# Substitution trials on a nanobody against an EthD domain-containing protein

Target, an EthD domain-containing protein from Actinomycetes: MHDLYVLYNQPQDRESFDRHYTSKHIPLVRQLPLLQDFTWGKVAADAPDAHYLVARLTYASKADADNSLASVAGRASVQDLENFAQAGATVLNVPRERQE

Starting nanobody (VHH), numbered sequentially along the chain: QVQLVESGGALVQPGGSLRLSCAASGFTFSSFSMRWYRQAPGKEREWVAAIRPGDGDTTYEDSVKGRFTISRDDARNTVYLQMNSLKPEDTAVYYCAALGFLGSPGEGGATFKMHWGQGTQVTVSS

Modelled complex:
């Protein structure tokens, strides 16, 4: 299993971020090929330098994640970041460990 | 290192025209969303125009539609703002901005962020 974590910084306009994320961005992410699971949540801390929202995209392997990002749907999802994530975001590639 | 250098700011009479330029270096220019912002004295910085990488699609703030035109020259790593029918309300420092990834999202720690130029002053006055 391989996870992509997307860590969004605090937006200047939270309502605008939420509207776009829900109505436009999430539908684009759901079109990603090879995606096994997609979850997101707002960070429970209200500090000014805390991340605002964290998304997790789950794939069977890093190769599947790379192929998904390289797809038409993957490029569309990345391009859409300019519409709501102007405050910035970080993408982390996490090979998942599990308990035996 | 990302660098954005604006030029072309000047004093111009109402109804006049001005062309701003922004020379970019230190990143893959053709993959970034290029933007113009402006900041009038005592006001917050506001978005003016944007041009997408790839298809070159443009968007504008309502008060400048039909008067301002953003364009990009990917061969010269330069973004422009053609400003026509200038009004006193257009007086501001104009900032070039670049939005995108410096690294690949497939590599660890890739960061999507805005990079700013130092600004150029535009003054519209009789």

All structures and binding effects were computed rather than measured.

## Trial 1: L99->D/F101->W/G108->R

The CDR3 substitutions L99->D/F101->W/G108->R were predicted to be strongly deleterious relative to the starting design, which remained the baseline. Binder L99 had rested against target E82 and Q86, binder F101 had covered the target's hydrophobic V78, L81 and V91, and binder G108 had grazed target N93. The variant could not be placed reliably on the target, and no single substitution could be blamed.

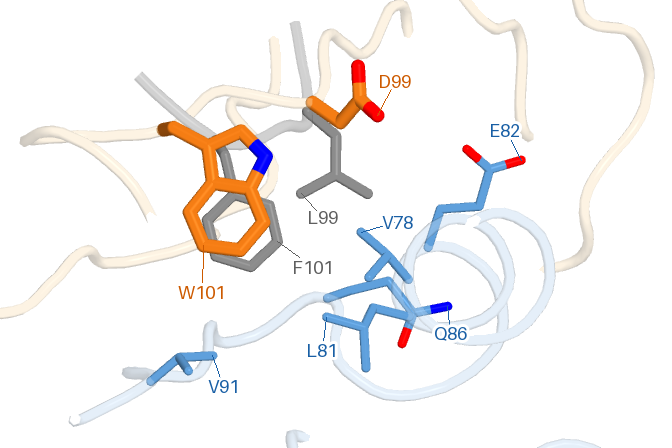
F101->W and L99->D near target V78, L81, E82, Q86 and V91, with old side chains gray, new ones orange and target residues blue. Throughout, dashed lines are the polar contacts of just the one model drawn; the text counts only contacts that most of the models share.

## Trial 2: F101->M

F101->M scored far below the baseline. Where phenylalanine had spanned target V78, L81 and V91, methionine reached only V91. Hydrophobicity alone seemed insufficient, probably because a thin, flexible chain covers this patch less fully than an aromatic ring.

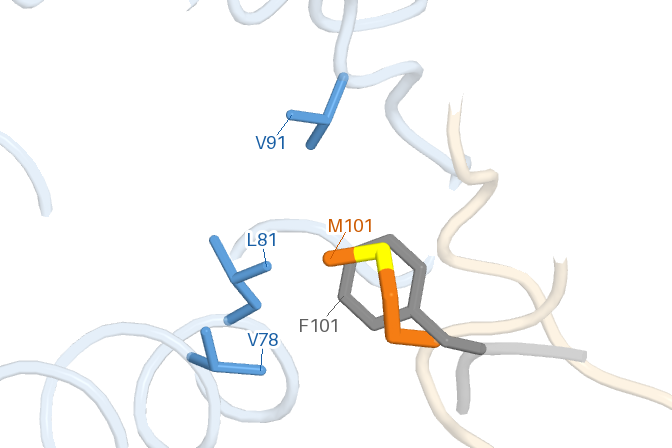
F101->M beside target V78, L81 and V91.

## Trial 3: T111->V

T111->V, in CDR3, was predicted to be beneficial and entered the baseline. Valine replaced threonine's hydroxyl with a methyl group but made the same glancing contact with target A89 and T90. Elsewhere, the backbone of binder E107 gained a hydrogen bond to target N93, so the benefit may have come from how the loop settled.

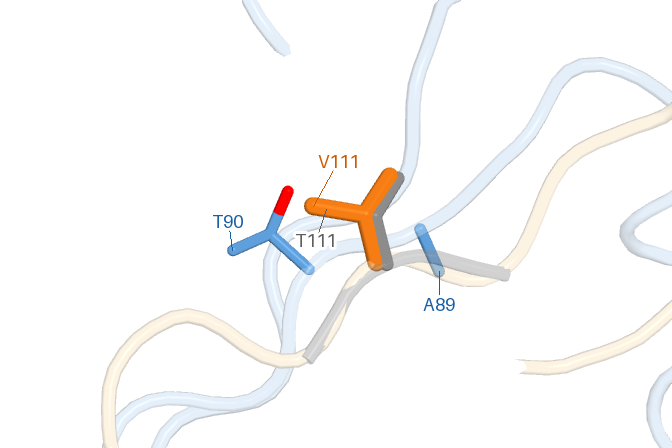
T111->V next to target A89 and T90.

## Trial 4: S33->K/V111->I/F112->Q

Together, S33->K/V111->I/F112->Q were predicted to diminish binding sharply. Binder S33, in CDR1, had hydrogen-bonded to target E82, while binder V111 had made little contact. In CDR3, F112 had nestled among target L81, E82, A85 and A89. No dependable complex emerged. Losing that ring was a plausible cause, though its effect was not isolated.

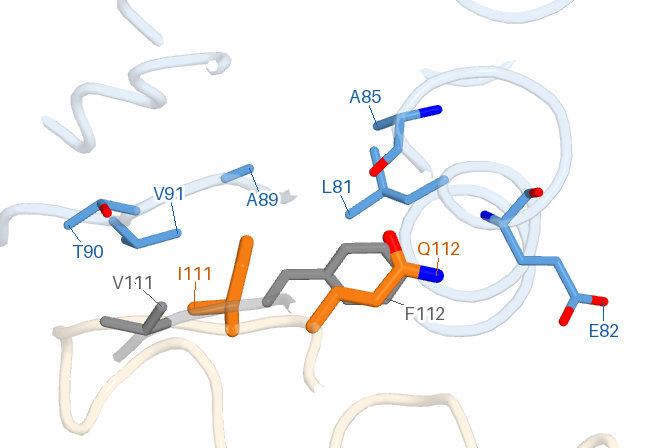
F112->Q and V111->I with target L81, E82, A85, A89, T90 and V91.

## Trial 5: L99->Q

L99->Q alone scored far below the baseline. Leucine had lain against target E82 and Q86, and with glutamine the binding mode became uncertain. Although both target residues have polar tips, leucine's branched, nonpolar shape may have suited their carbon stems.

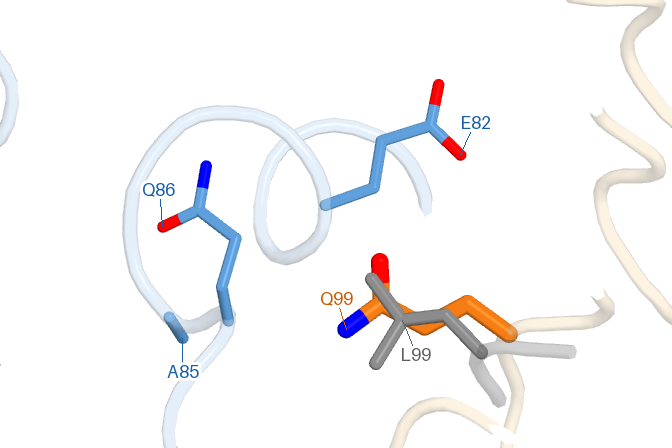
L99->Q near target E82, A85 and Q86.

## Trial 6: R35->H/G108->F/A110->D

R35->H/G108->F/A110->D was predicted to be highly deleterious. Binder R35, in CDR1, had hydrogen-bonded to the backbone of target E82. In CDR3, G108 had skimmed target N93, and A110 had paired backbone to backbone with target V91. No reliable placement was found, leaving histidine's shorter reach, phenylalanine's bulk and aspartate's charge all as possible causes.

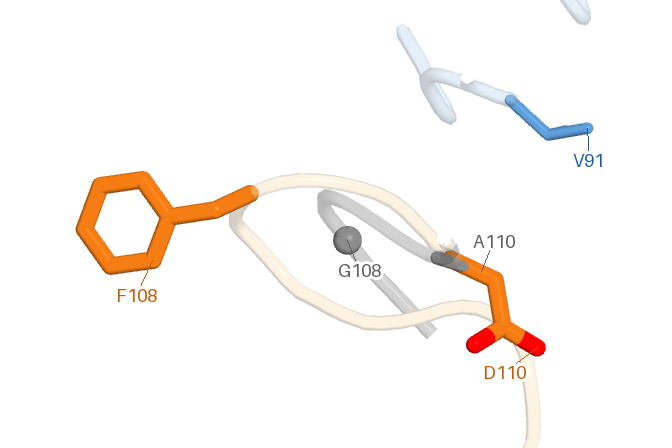
A110->D and G108->F with target V91.

## Trial 7: F101->W

On its own, F101->W scored below the baseline. Tryptophan still covered target V78, L81 and V91. Binder R52 also gained a salt bridge to target E82, and binder P105 came against target V91. These contacts did not explain the loss, though the larger ring may have fitted less comfortably. The penalty was milder than methionine's, consistent with a preference for aromatics.

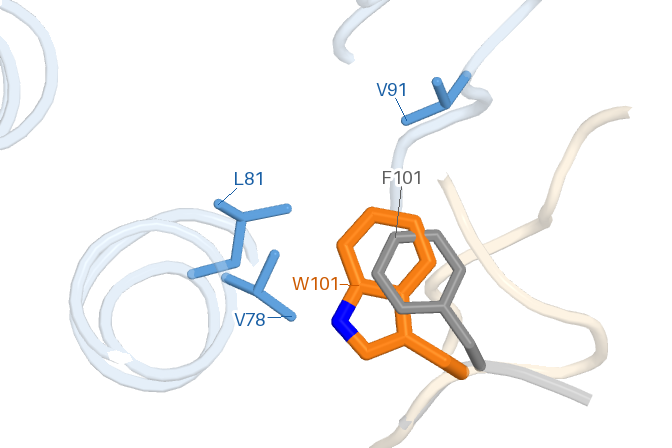
F101->W beside target V78, L81 and V91.

## Trial 8: R52->G

The CDR2 substitution R52->G was predicted to diminish binding. Arginine had leaned on target Q79, whereas glycine only brushed target E82. The long side chain probably supplied useful contact with this target helix.

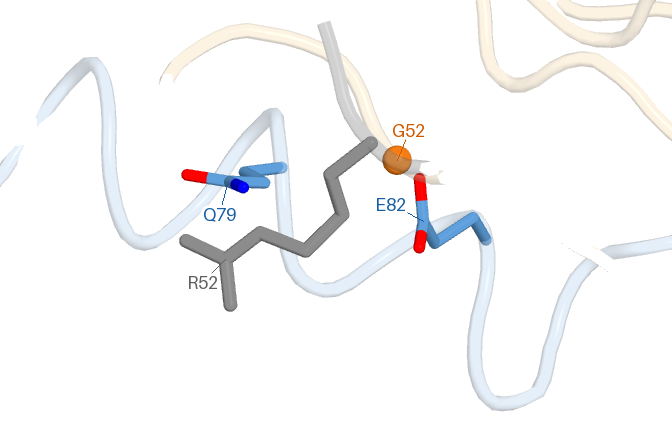
R52->G near target Q79 and E82.

## Trial 9: G109->A

G109->A, in CDR3, was predicted to boost binding and joined T111->V in the baseline. Glycine had lightly touched target T90, V91 and L92, and alanine grazed only the latter two. Binder P105 now packed against target V91, and binder G108 formed backbone hydrogen bonds with target N93, replacing the bond from binder E107. Being less flexible than glycine, alanine may have steadied the loop along the target strand.

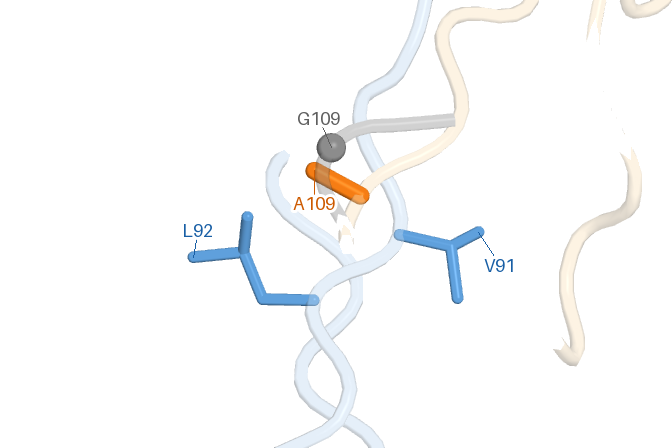
G109->A next to target V91 and L92.

## Trial 10: L99->M/G106->A/G108->Y

L99->M/G106->A/G108->Y, all in CDR3, scored far below the new baseline. Methionine retained contact with target E82 and Q86, and alanine kept the backbone hydrogen bond to target K62. Tyrosine preserved only part of glycine's bonding to target N93, and binder P105 lost its packing against target V91. Hydrogen bonds gained by binder S33 and E107 did not compensate. Tyrosine may have distorted the loop, but its role was not isolated.

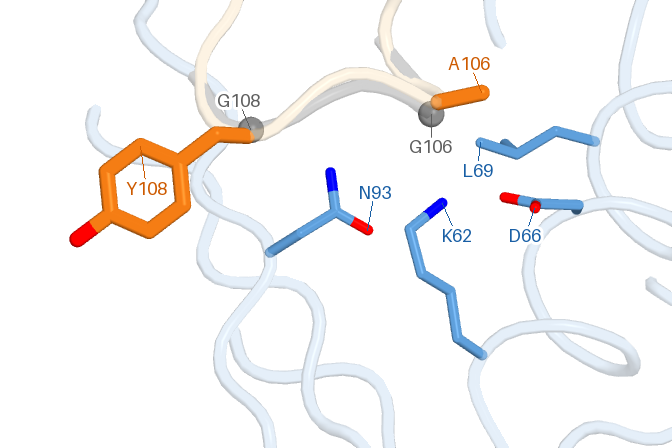
G108->Y and G106->A with target K62, D66, L69 and N93.

## Trial 11: P53->S

P53->S, in CDR2, was predicted to be neutral and was not kept. Proline had scarcely met target Q79 and E82, while serine hydrogen-bonded to both. The new bonds may only have repaid the cost of displacing water and loosening the backbone.

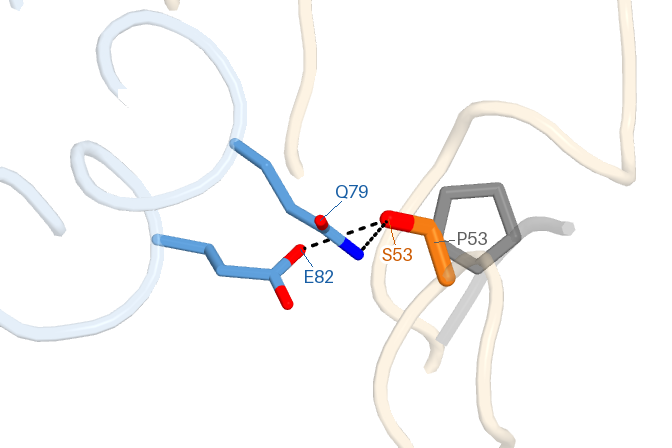
P53->S beside target Q79 and E82.

## Trial 12: P53->A/E107->S/F112->L

P53->A/E107->S/F112->L was predicted to diminish binding greatly. Binder A53 and S107 gained backbone hydrogen bonds to target Q79 and N93, respectively. Binder L112 held on to target L81 and A89 but lost phenylalanine's contacts with target E82 and A85, and binder P105 slipped off target V91. Reduced packing plausibly outweighed the added bonds, though any of the substitutions could have contributed.

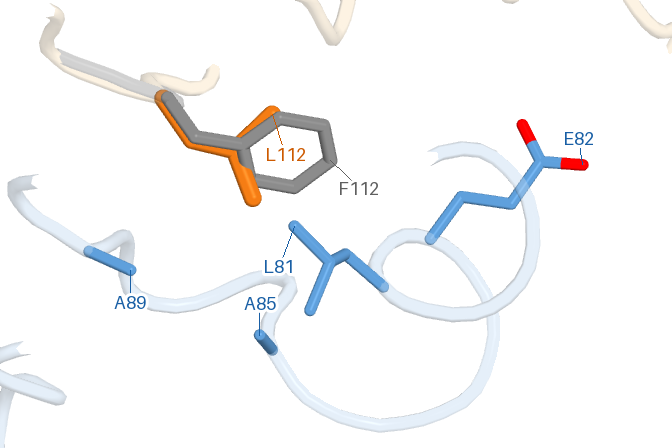
F112->L among target L81, E82, A85 and A89.

## Trial 13: G103->D/P105->I/G106->S

The CDR3 set G103->D/P105->I/G106->S scored above the baseline and was carried forward. Isoleucine extended proline's packing from target V91 to L69 and V78 as well, keeping the backbone hydrogen bond to target N93. Binder S106 preserved the backbone bond to target K62, and binder position 103 had no lasting target contact before or after. Wider hydrophobic coverage was a likely explanation, but isoleucine was not tested alone.

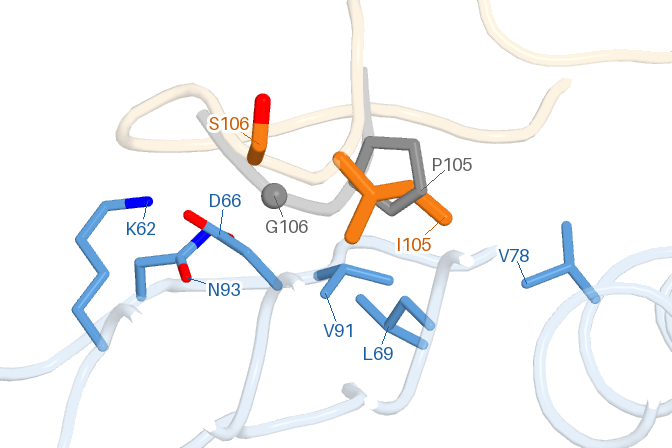
P105->I and G106->S with target K62, D66, L69, V78, V91 and N93.

## Trial 14: S33->Y

Against the updated baseline, S33->Y was predicted to be strongly deleterious. Serine had sat against target E82, and tyrosine kept that contact while adding a hydrogen bond to it. The contacts left the loss unexplained, although the ring may have crowded this CDR1 site.

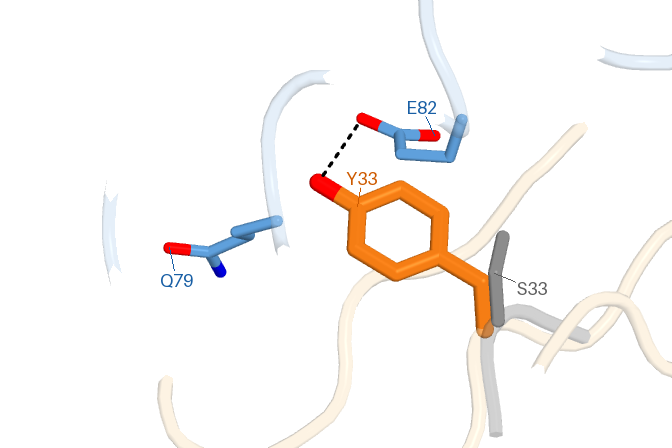
S33->Y near target Q79 and E82.

## Trial 15: P53->S

Retried on the current baseline, P53->S was again predicted to be neutral and was left out. A backbone hydrogen bond to target Q79 replaced proline's faint contacts, and binder R52 settled against target E82. However, binder R35 lost its bond to the target E82 backbone, so gains and losses may have cancelled.

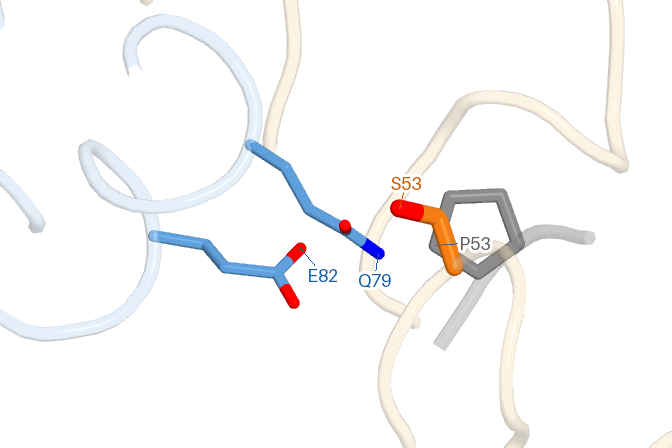
P53->S next to target Q79 and E82.

## Trial 16: F101->V

F101->V scored far below the baseline. Valine made no persistent contact with the target, apparently being too short to reach its V78, L81 and V91. A new salt bridge from binder R52 to target E82 and a backbone hydrogen bond from binder P53 to target Q79 did not make up the difference.

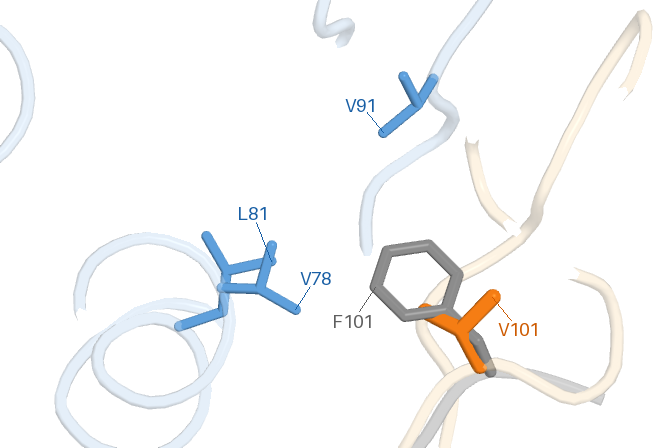
F101->V with target V78, L81 and V91.

## Trial 17: F101->E/V111->I/M114->R

F101->E/V111->I/M114->R, in CDR3, was predicted to be severely deleterious, and the baseline stood. No trustworthy bound arrangement was obtained. Binder V111 had only grazed target A89 and T90, as binder M114 had target Q86. Putting a charge where binder F101 had met a hydrophobic patch was the likeliest cause, though the other substitutions could not be excluded.

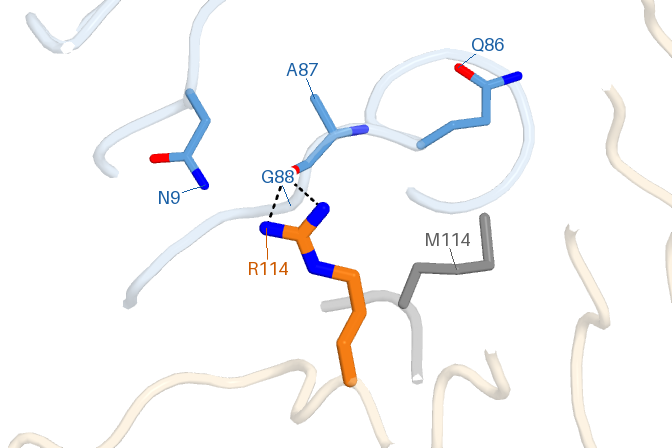
M114->R near target N9, Q86, A87 and G88.

## The resulting design

The best design carried G103->D/P105->I/G106->S/G109->A/T111->V. It scored far above the starting nanobody, and its interface was modelled with confidence.

Final sequence: QVQLVESGGALVQPGGSLRLSCAASGFTFSSFSMRWYRQAPGKEREWVAAIRPGDGDTTYEDSVKGRFTISRDDARNTVYLQMNSLKPEDTAVYYCAALGFLDSISEGAAVFKMHWGQGTQVTVSS

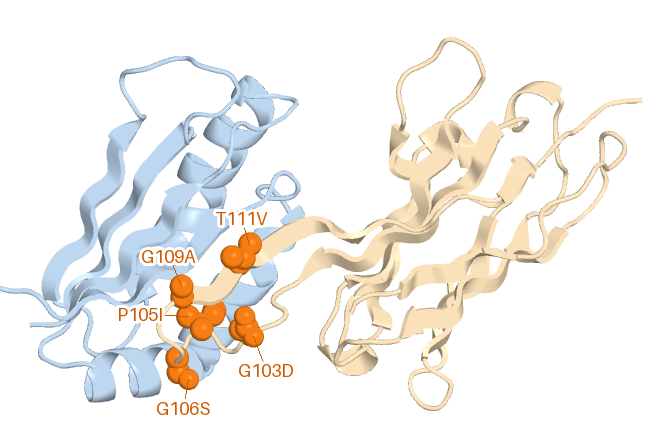
The final complex, with the target pale blue, the binder pale orange and side chains that differ from the start as orange spheres.

## What the target wanted from a binder

The predictions favored well-fitted hydrophobic side chains in CDR3. Phenylalanine was the best residue tried at binder position 101, over target V78, L81 and V91, as was leucine at 99, against target E82 and Q86. Binder F112 lay among target L81, E82, A85 and A89, and binder I105 reached target L69, V78 and V91, although support for both came only from combined substitutions.

The favored loop also used its backbone to hydrogen-bond with target K62, A89, V91 and N93. Alanine at binder 109 and valine at 111 helped despite little direct contact, and glycine at 108 was replaced only in losing combinations. Outside CDR3, the predictions favored the small S33 beside target E82 and the long R52 against target Q79, while binder R35 bonded to the target E82 backbone.

The models disfavored shrinking or enlarging binder F101, a polar residue at 99, a bulky ring at 33 and removal of the side chain at 52. Extra hydrogen bonds or salt bridges did not rescue variants that gave up hydrophobic packing.